# Side-chain edits to a minibinder against a putative head-tail adaptor

The starting design is an 85-residue minibinder that sets its first helix and neighbouring strands against a putative head-tail adaptor from Rhodobacterales. The structures and binding effects described here, however plausible, are computed rather than measured.

Target: MRTPRLSRRLRLEAPIHAPDGSGGFTKGWFELGALWAEVAPAGPRLAAQPGAIETKLPLKVTVRAAPYGSPSRPEPGQRFRDGARVFPIASVADDAAGRFLLCLAHEEAAL

Starting binder: SSTVTVRKKINIPEEEVGNAQNDVYDAVREEYPDAFIDIIAEEEDGIFFVIANVTLDTDDKELMEKVEERVREIVEELVEKWENQ

This is the structural model for those sequences.
């Protein structure tokens, strides 16, 4: 793998759910910290796109590897944030050498 | 196991901090390939820092003092390199 250029500073956020007083929950986000990342399209979109069109473009977000349990280690269900721009994380994989984490995400507006 | 921590301010453009962090990781891993290495980049009030955490499976304090000294040398050399570009 070529060395990624980790030029974008992103915030890592975990979901938090609180009771809303009516038997349901209010969804919020708690900031875990900041990471530098490379953000790129996730492969050839036109060739890989199924007939069902997503409104969210898939992205590969690459960060330094971090130990399990670290607040700097992204997990599925968390999201990256850059100002008002948010990138929910669908999956996280180590690269072959264990130096980086490859996060499959997409961009959507902040909620 | 035992962990050393080295924290150093780095005065470079924001878009380069993650790349400097990666250089630190690569340099430390080359000298300590069996260590658990966690390199963190932080920002505090517009000032960036690189933090190197290096863990070895040992209780030998004299060894860990030498590891800390060497890690500090690596971090300081790379910070200087990046700041002088």
């Amino acid at each position: 793998m070529r060395t990624p250029r980790l030029s974008r500073r992103l915030r890592l956020e975990a979901p938090i759910h609180a009771p809303d007083g009516s038997g349901g929950f209010t969804k919020g986000w708690f900031e875990l910290g900041a990471l530098w990342a490379e953000v790129a399209p996730a492969g050839p979109r036109l060739a890989a796109q199924p007939g069902a069109i997503e409104t969210k473009l898939p992205l590969k977000v690459t960060v330094r590897a971090a130990p399990y349990g670290s607040p700097s280690r992204p997990e599925p269900g968390q999201r990256f944030r850059d100002g008002a721009r948010v990138f929910p994380i669908a999956s996280v994989a180590d690269d072959a050498a264990g130096r980086f984490l490859l996060c499959l995400a997409h961009e959507e507006a902040a909620l | 196991s035992s962990t050393v921590t080295v924290r150093k301010k780095i005065n470079i453009p924001e878009e380069e901090v993650g790349n400097a962090q990666n250089d630190v990781y690569d340099a430390v891993r080359e000298e300590y390939p069996d260590a658990f290495i966690d390199i963190i980049a932080e920002e505090e009030d517009g000032i960036f820092f690189v933090i190197a955490n290096v863990t070895l499976d040992t209780d030998d304090k004299e060894l860990m003092e030498k590891v800390e000294e060497r890690v500090r040398e690596i971090v300081e050399e790379l910070v200087e390199k990046w700041e002088n570009q």

Binder residues Val17, Ala41 and Phe48 gather around target Trp36, while Glu14 and Glu43 form salt bridges with target Arg9. Along the binder's helix, Asn19 hydrogen-bonds to the backbone of target Leu6, and Asn22 and Tyr25 lie against target Arg64. From the second strand, Phe36 and Asp38 rest on target Pro67.

Each variant is compared with the incumbent, the best design so far. Residues belong to the binder unless marked as the target's.

## 1. G18F and N22D

Judged against the incumbent, the G18F/N22D variant's predicted hold on the target is looser. No reliable pose emerges. Gly18 lies close to target Leu6 and Trp36, perhaps leaving no room for a ring, but the loss of the Asn22 amide could equally be responsible.

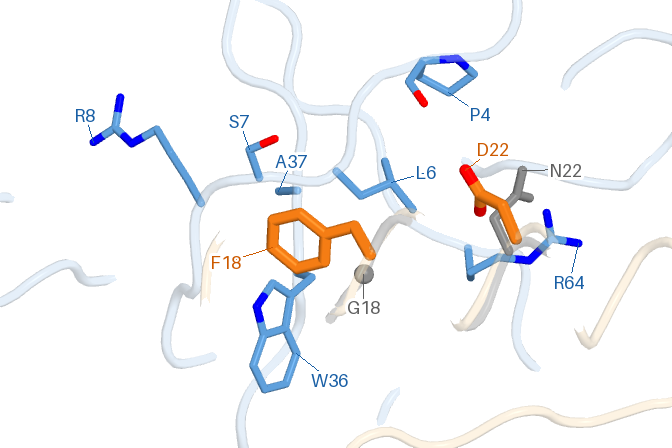
G18F and N22D laid onto the earlier pose near target Leu6, Trp36 and Arg64, with old side chains gray, new ones orange and target residues blue. The close-ups each come from a single predicted structure, whose polar contacts are dashed; a bond that most other predictions lack is treated as absent in the text.

## 2. F48W

With F48W, recognition of the target is expected to deteriorate. Phe48, on the third strand, normally leans on target Trp36. The larger indole may not fit there, though the variant cannot be placed well enough to tell.

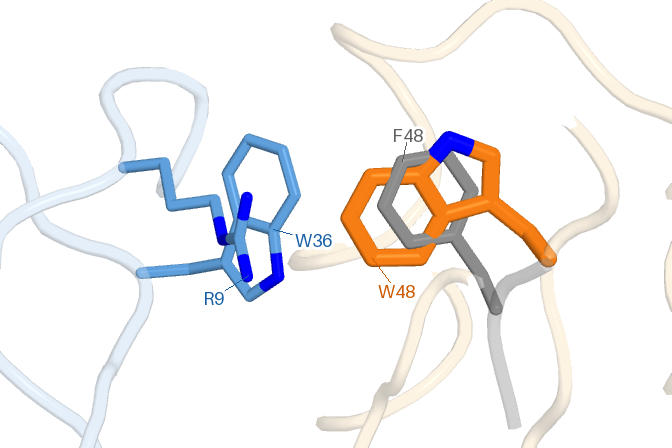
F48W beside target Arg9 and Trp36.

## 3. N19Y and D38G

Predicted affinity for the N19Y/D38G variant goes down. The edits remove the amide that bonds to target Leu6 and the side chain that meets target Pro67. Glycine may also loosen the strand, but the pose is uncertain and neither edit is isolated.

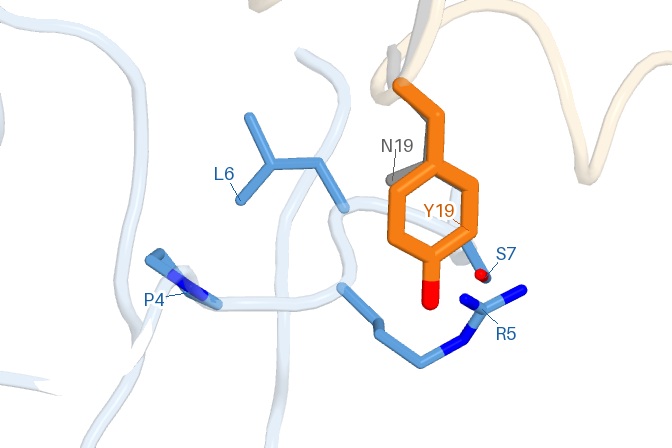
N19Y laid onto the earlier pose, along target Pro4 to Ser7.

## 4. V17Q and A41P

The V17Q/A41P variant is predicted to bind less strongly. Both original residues touch target Trp36. Glutamine brings polarity to that patch and proline disrupts strand hydrogen bonding, so either could hurt; there is no dependable pose to consult.

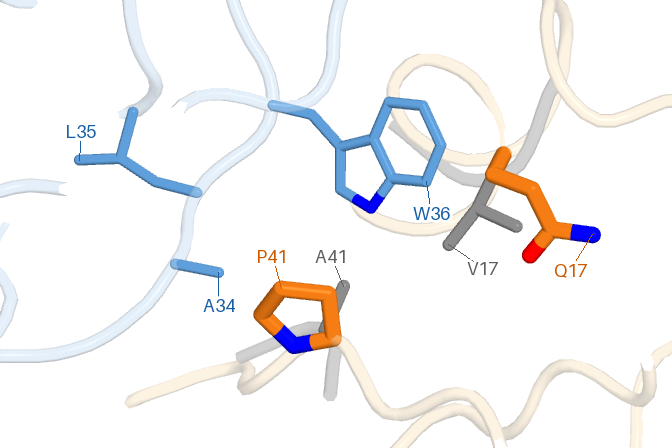
V17Q and A41P near target Ala34, Leu35 and Trp36.

## 5. E15K and F48M

The modelled hold of E15K/F48M is neither appreciably firmer nor looser, and the incumbent stays. Glu15 bonds to target Ser7 through its backbone, which lysine could also do, and methionine might replace Phe48 against target Trp36. Without a trustworthy pose, both ideas remain conjecture.

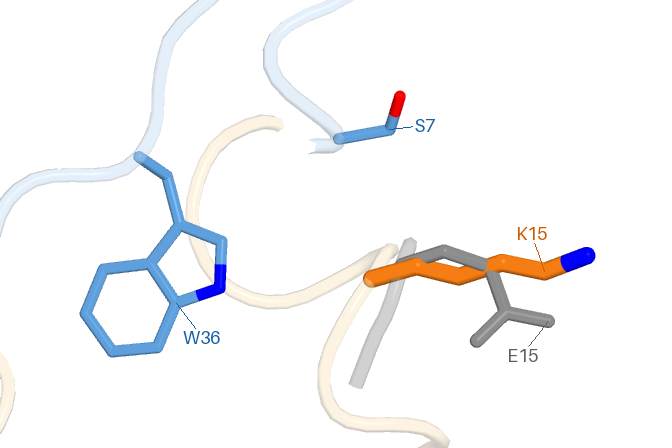
E15K with target Ser7 and Trp36.

## 6. V17L

Should V17L be made, recognition is predicted to worsen. Valine fits against target Trp36, and leucine, branching one carbon farther out, may be the wrong shape for that spot. The variant's placement is unresolved.

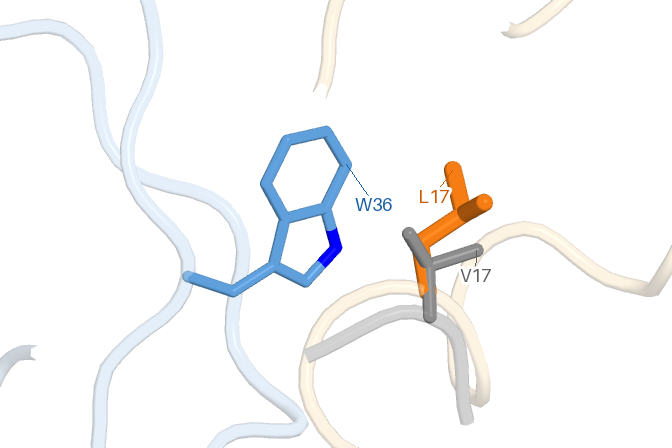
V17L next to target Trp36.

## 7. N22E

Computed affinity for N22E falls. Asn22 hydrogen-bonds to target Arg64 and nestles against it and target Phe100. An acid near arginine sounds attractive, but the short, neutral amide seems to suit better, although no convincing pose shows why.

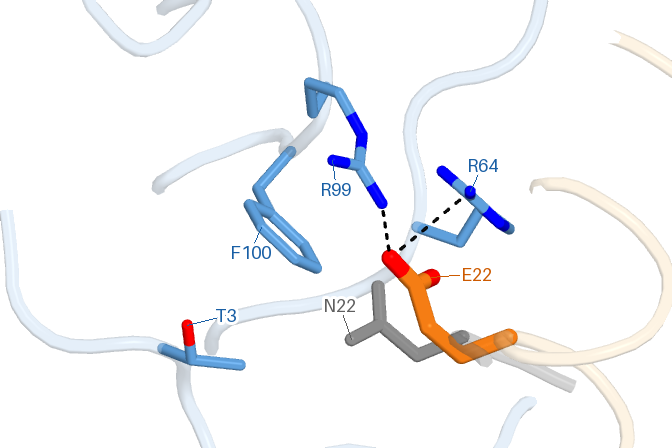
N22E among target Arg64, Arg99 and Phe100.

## 8. Q21F

The Q21F variant is expected to bind about as strongly, and is not kept. Gln21 only grazes target Trp36 and Arg64, and phenylalanine finds no lasting partner. Packing shifts around target Arg9 and Trp36, but this position appears peripheral.

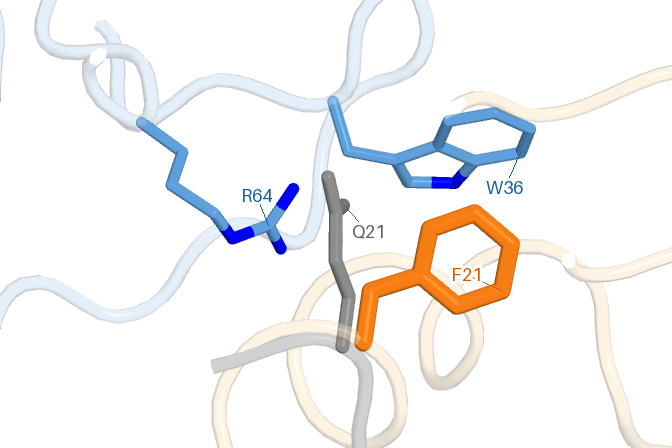
Q21F with target Trp36 and Arg64.

## 9. N19M

Against the incumbent, the predicted hold of N19M is far firmer. Asparagine's hydrogen bond to the backbone of target Leu6 gives way to methionine packing against target Arg5 and Leu6. A flexible, nonpolar chain plausibly covers this loop better. Elsewhere, Arg29 meets target Arg99, and Glu15 loses its backbone bond to target Ser7. N19M is carried forward.

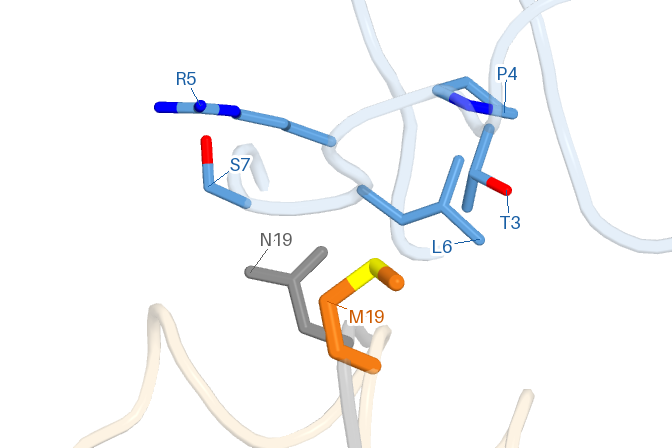
N19M along target Thr3 to Ser7.

## 10. V17F and I40E

With V17F and I40E, predicted recognition deteriorates sharply. Phe17 still contacts target Trp36, and Glu40 remains at the fringe, near target Ser72. Target Arg64, however, trades its bonds with Asn22 and Asp26 for ones with Gln21 and the Ile39 backbone. Either edit might drive that rearrangement.

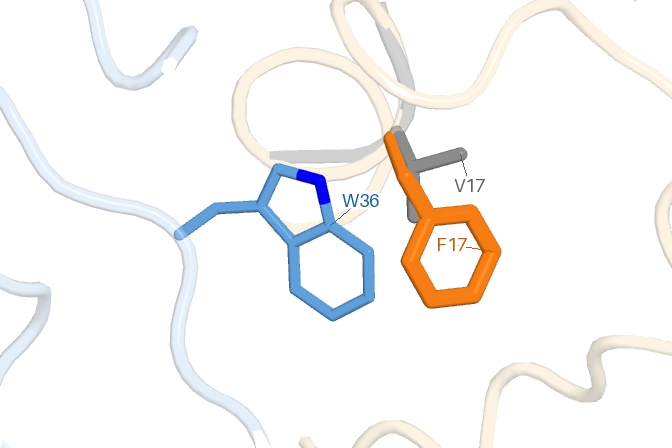
V17F next to target Trp36.

## 11. Y25F and E44K

Predicted affinity for Y25F/E44K goes up, and both edits join the incumbent. Phe25 lies against target Arg64 as tyrosine did, position 44 has no steady partner before or after, and Arg29 stops packing against target Arg99. These contacts do not explain the gain.

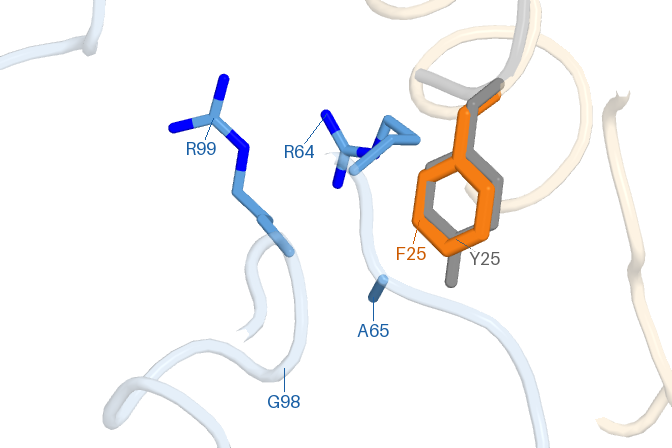
Y25F near target Arg64 and Arg99.

## 12. F25Y and F48W

The F25Y/F48W variant is predicted to bind much less strongly. It restores the hydroxyl near target Arg64 and enlarges the ring beside target Trp36, yielding no reliable pose. F48W was unfavorable alone, making it a likely contributor, though the reversion may add to the loss.

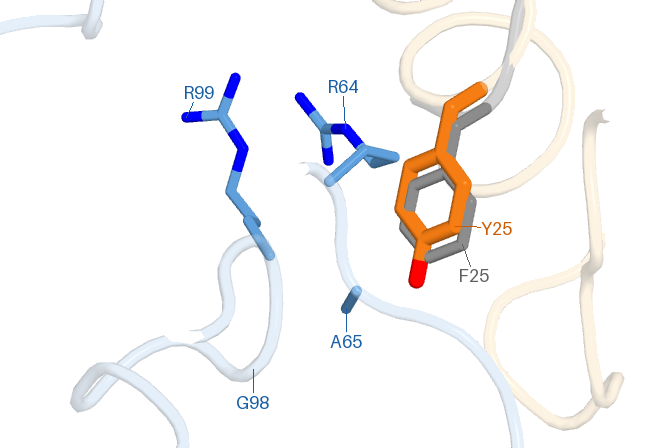
F25Y near target Arg64 and Arg99.

## 13. V17M

The computed hold of V17M is about as firm as the incumbent's, so valine stays. Methionine keeps the contact with target Trp36, perhaps because an unbranched chain can adapt where leucine cannot. Phe25 gains contact with target Arg99, while Asp26 loses its salt bridge to target Arg64.

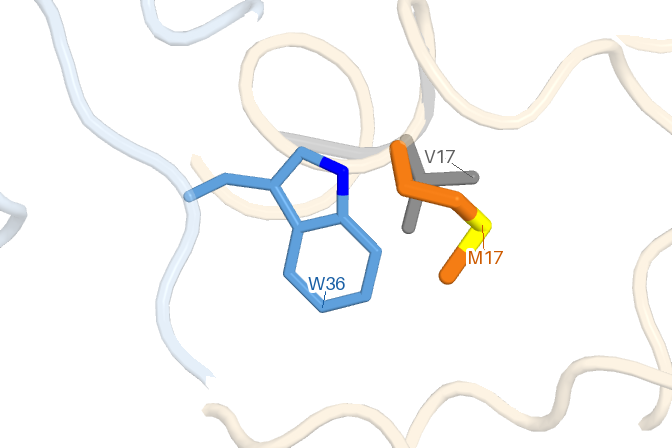
V17M next to target Trp36.

## 14. R7K and R29E

Should R7K and R29E be made, recognition is expected to deteriorate greatly. Position 7 makes no steady contact either way. Glu29 gains a salt bridge to target Arg99 but gives up arginine's hydrogen bonds to the backbone of target Ala97 and Gly98, and Asp38 loses its bond to target Ser70. That may be a poor exchange, though R7K cannot be excluded.

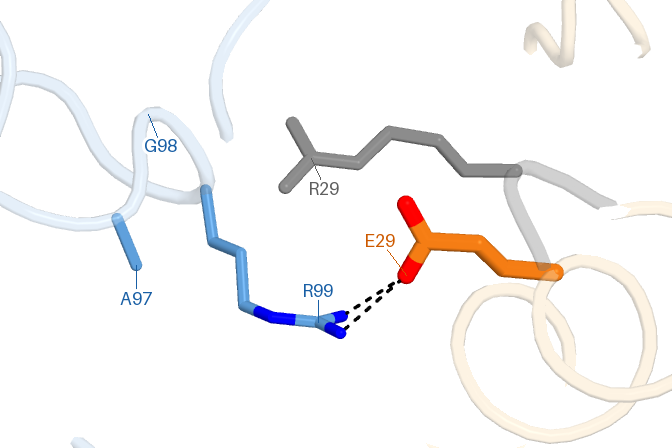
R29E beside target Ala97, Gly98 and Arg99.

## 15. G18V and N22Y

Predicted affinity for G18V/N22Y drops steeply. Both edits add bulk to the helix face, one near target Leu6 and Trp36, the other where Asn22 bonds to target Arg64. Crowding is a reasonable guess, but the complex cannot be modelled with confidence.

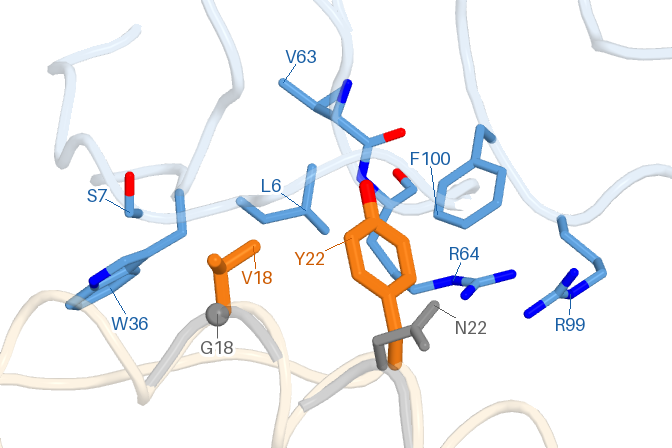
G18V and N22Y laid onto the earlier pose near target Leu6, Trp36, Arg64 and Phe100.

## 16. F25D and E42N

The F25D/E42N variant is predicted to bind more strongly and becomes the incumbent. Asp25 keeps the packing against target Arg64 and adds a salt bridge, while position 42 still only brushes target Trp36. Arg29 loses its bonds to the target backbone and now sits near the like charge of target Arg64. The new ion pair plausibly outweighs this, although the edits are not separated.

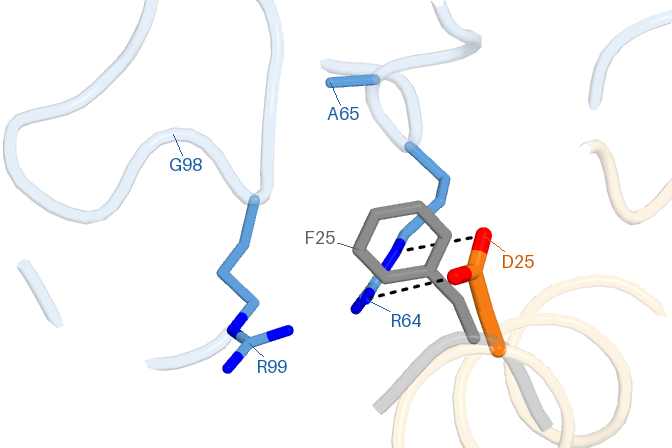
F25D near target Arg64 and Arg99.

## 17. E15D and M19N

The modelled hold of E15D/M19N is far looser than the incumbent's. Asp15 still touches target Ser7, whereas Asn19 swaps methionine's packing for the old bond to target Leu6. The links from Asp26 to target Arg64 and from Asp38 to target Ser70 also go. Given variant 9, losing methionine is the likelier cause.

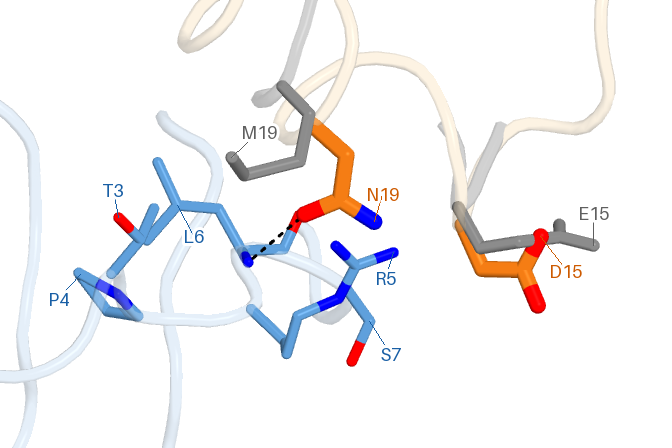
E15D and M19N along target Thr3 to Ser7.

## 18. F48I

With F48I, predicted recognition deteriorates severely. Isoleucine scarcely reaches target Trp36, and Asp26 loses its salt bridge to target Arg64. New contacts elsewhere, including Asp25 pairing with target Arg99, apparently cannot make up for the missing ring.

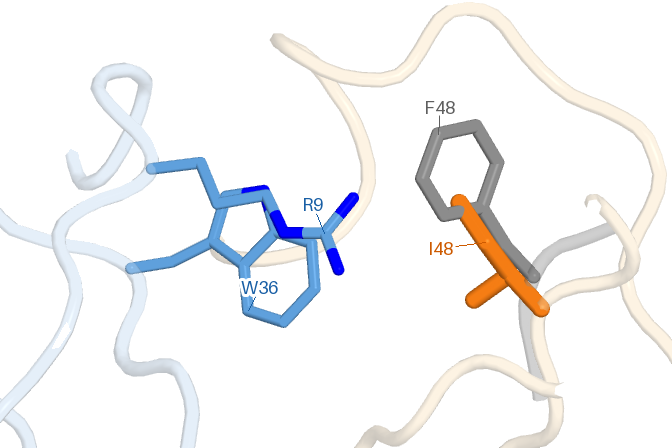
F48I beside target Arg9 and Trp36.

## What this target wants

The best design is variant 16, which carries N19M, Y25D, E42N and E44K relative to the start. It is predicted to bind far better than the starting design, with a confidently modelled interface.

Final binder: SSTVTVRKKINIPEEEVGMAQNDVDDAVREEYPDAFIDIIANEKDGIFFVIANVTLDTDDKELMEKVEERVREIVEELVEKWENQ

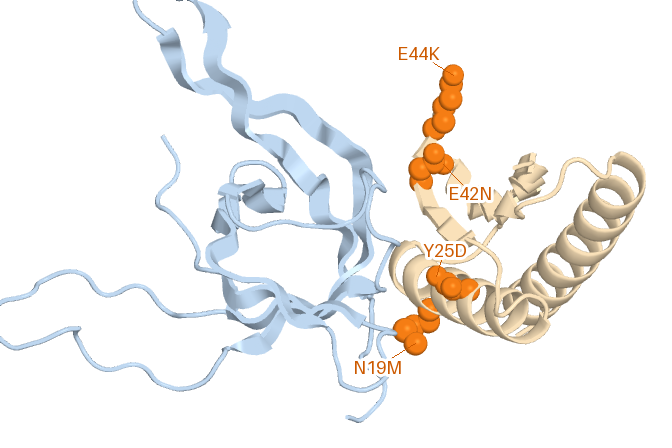
The final complex, with the target pale blue, the binder pale orange and side chains that differ from the start as orange spheres.

The predictions favor closely fitted nonpolar contacts flanked by acids. Target Trp36 is served by Val17, Ala41 and Phe48, with methionine tolerated at 17 and possibly at 48. Target Arg5 and Leu6 prefer methionine to asparagine at 19, the clearest single gain. Target Arg64 takes the amide of Asn22 and the carboxylates of Asp25 and Asp26, while target Arg9 pairs with Glu14 and Glu43. Phe36 and Asp38 cover target Pro67.

The predictions disfavor tryptophan or isoleucine at 48, leucine at 17 and glutamate at 22. Paired edits also argue, less firmly, against bulk at 18, a ring at 17, proline at 41 and glutamate at 29. Even on this arginine-rich surface, the value of an acid appears to depend on where it sits and what it replaces.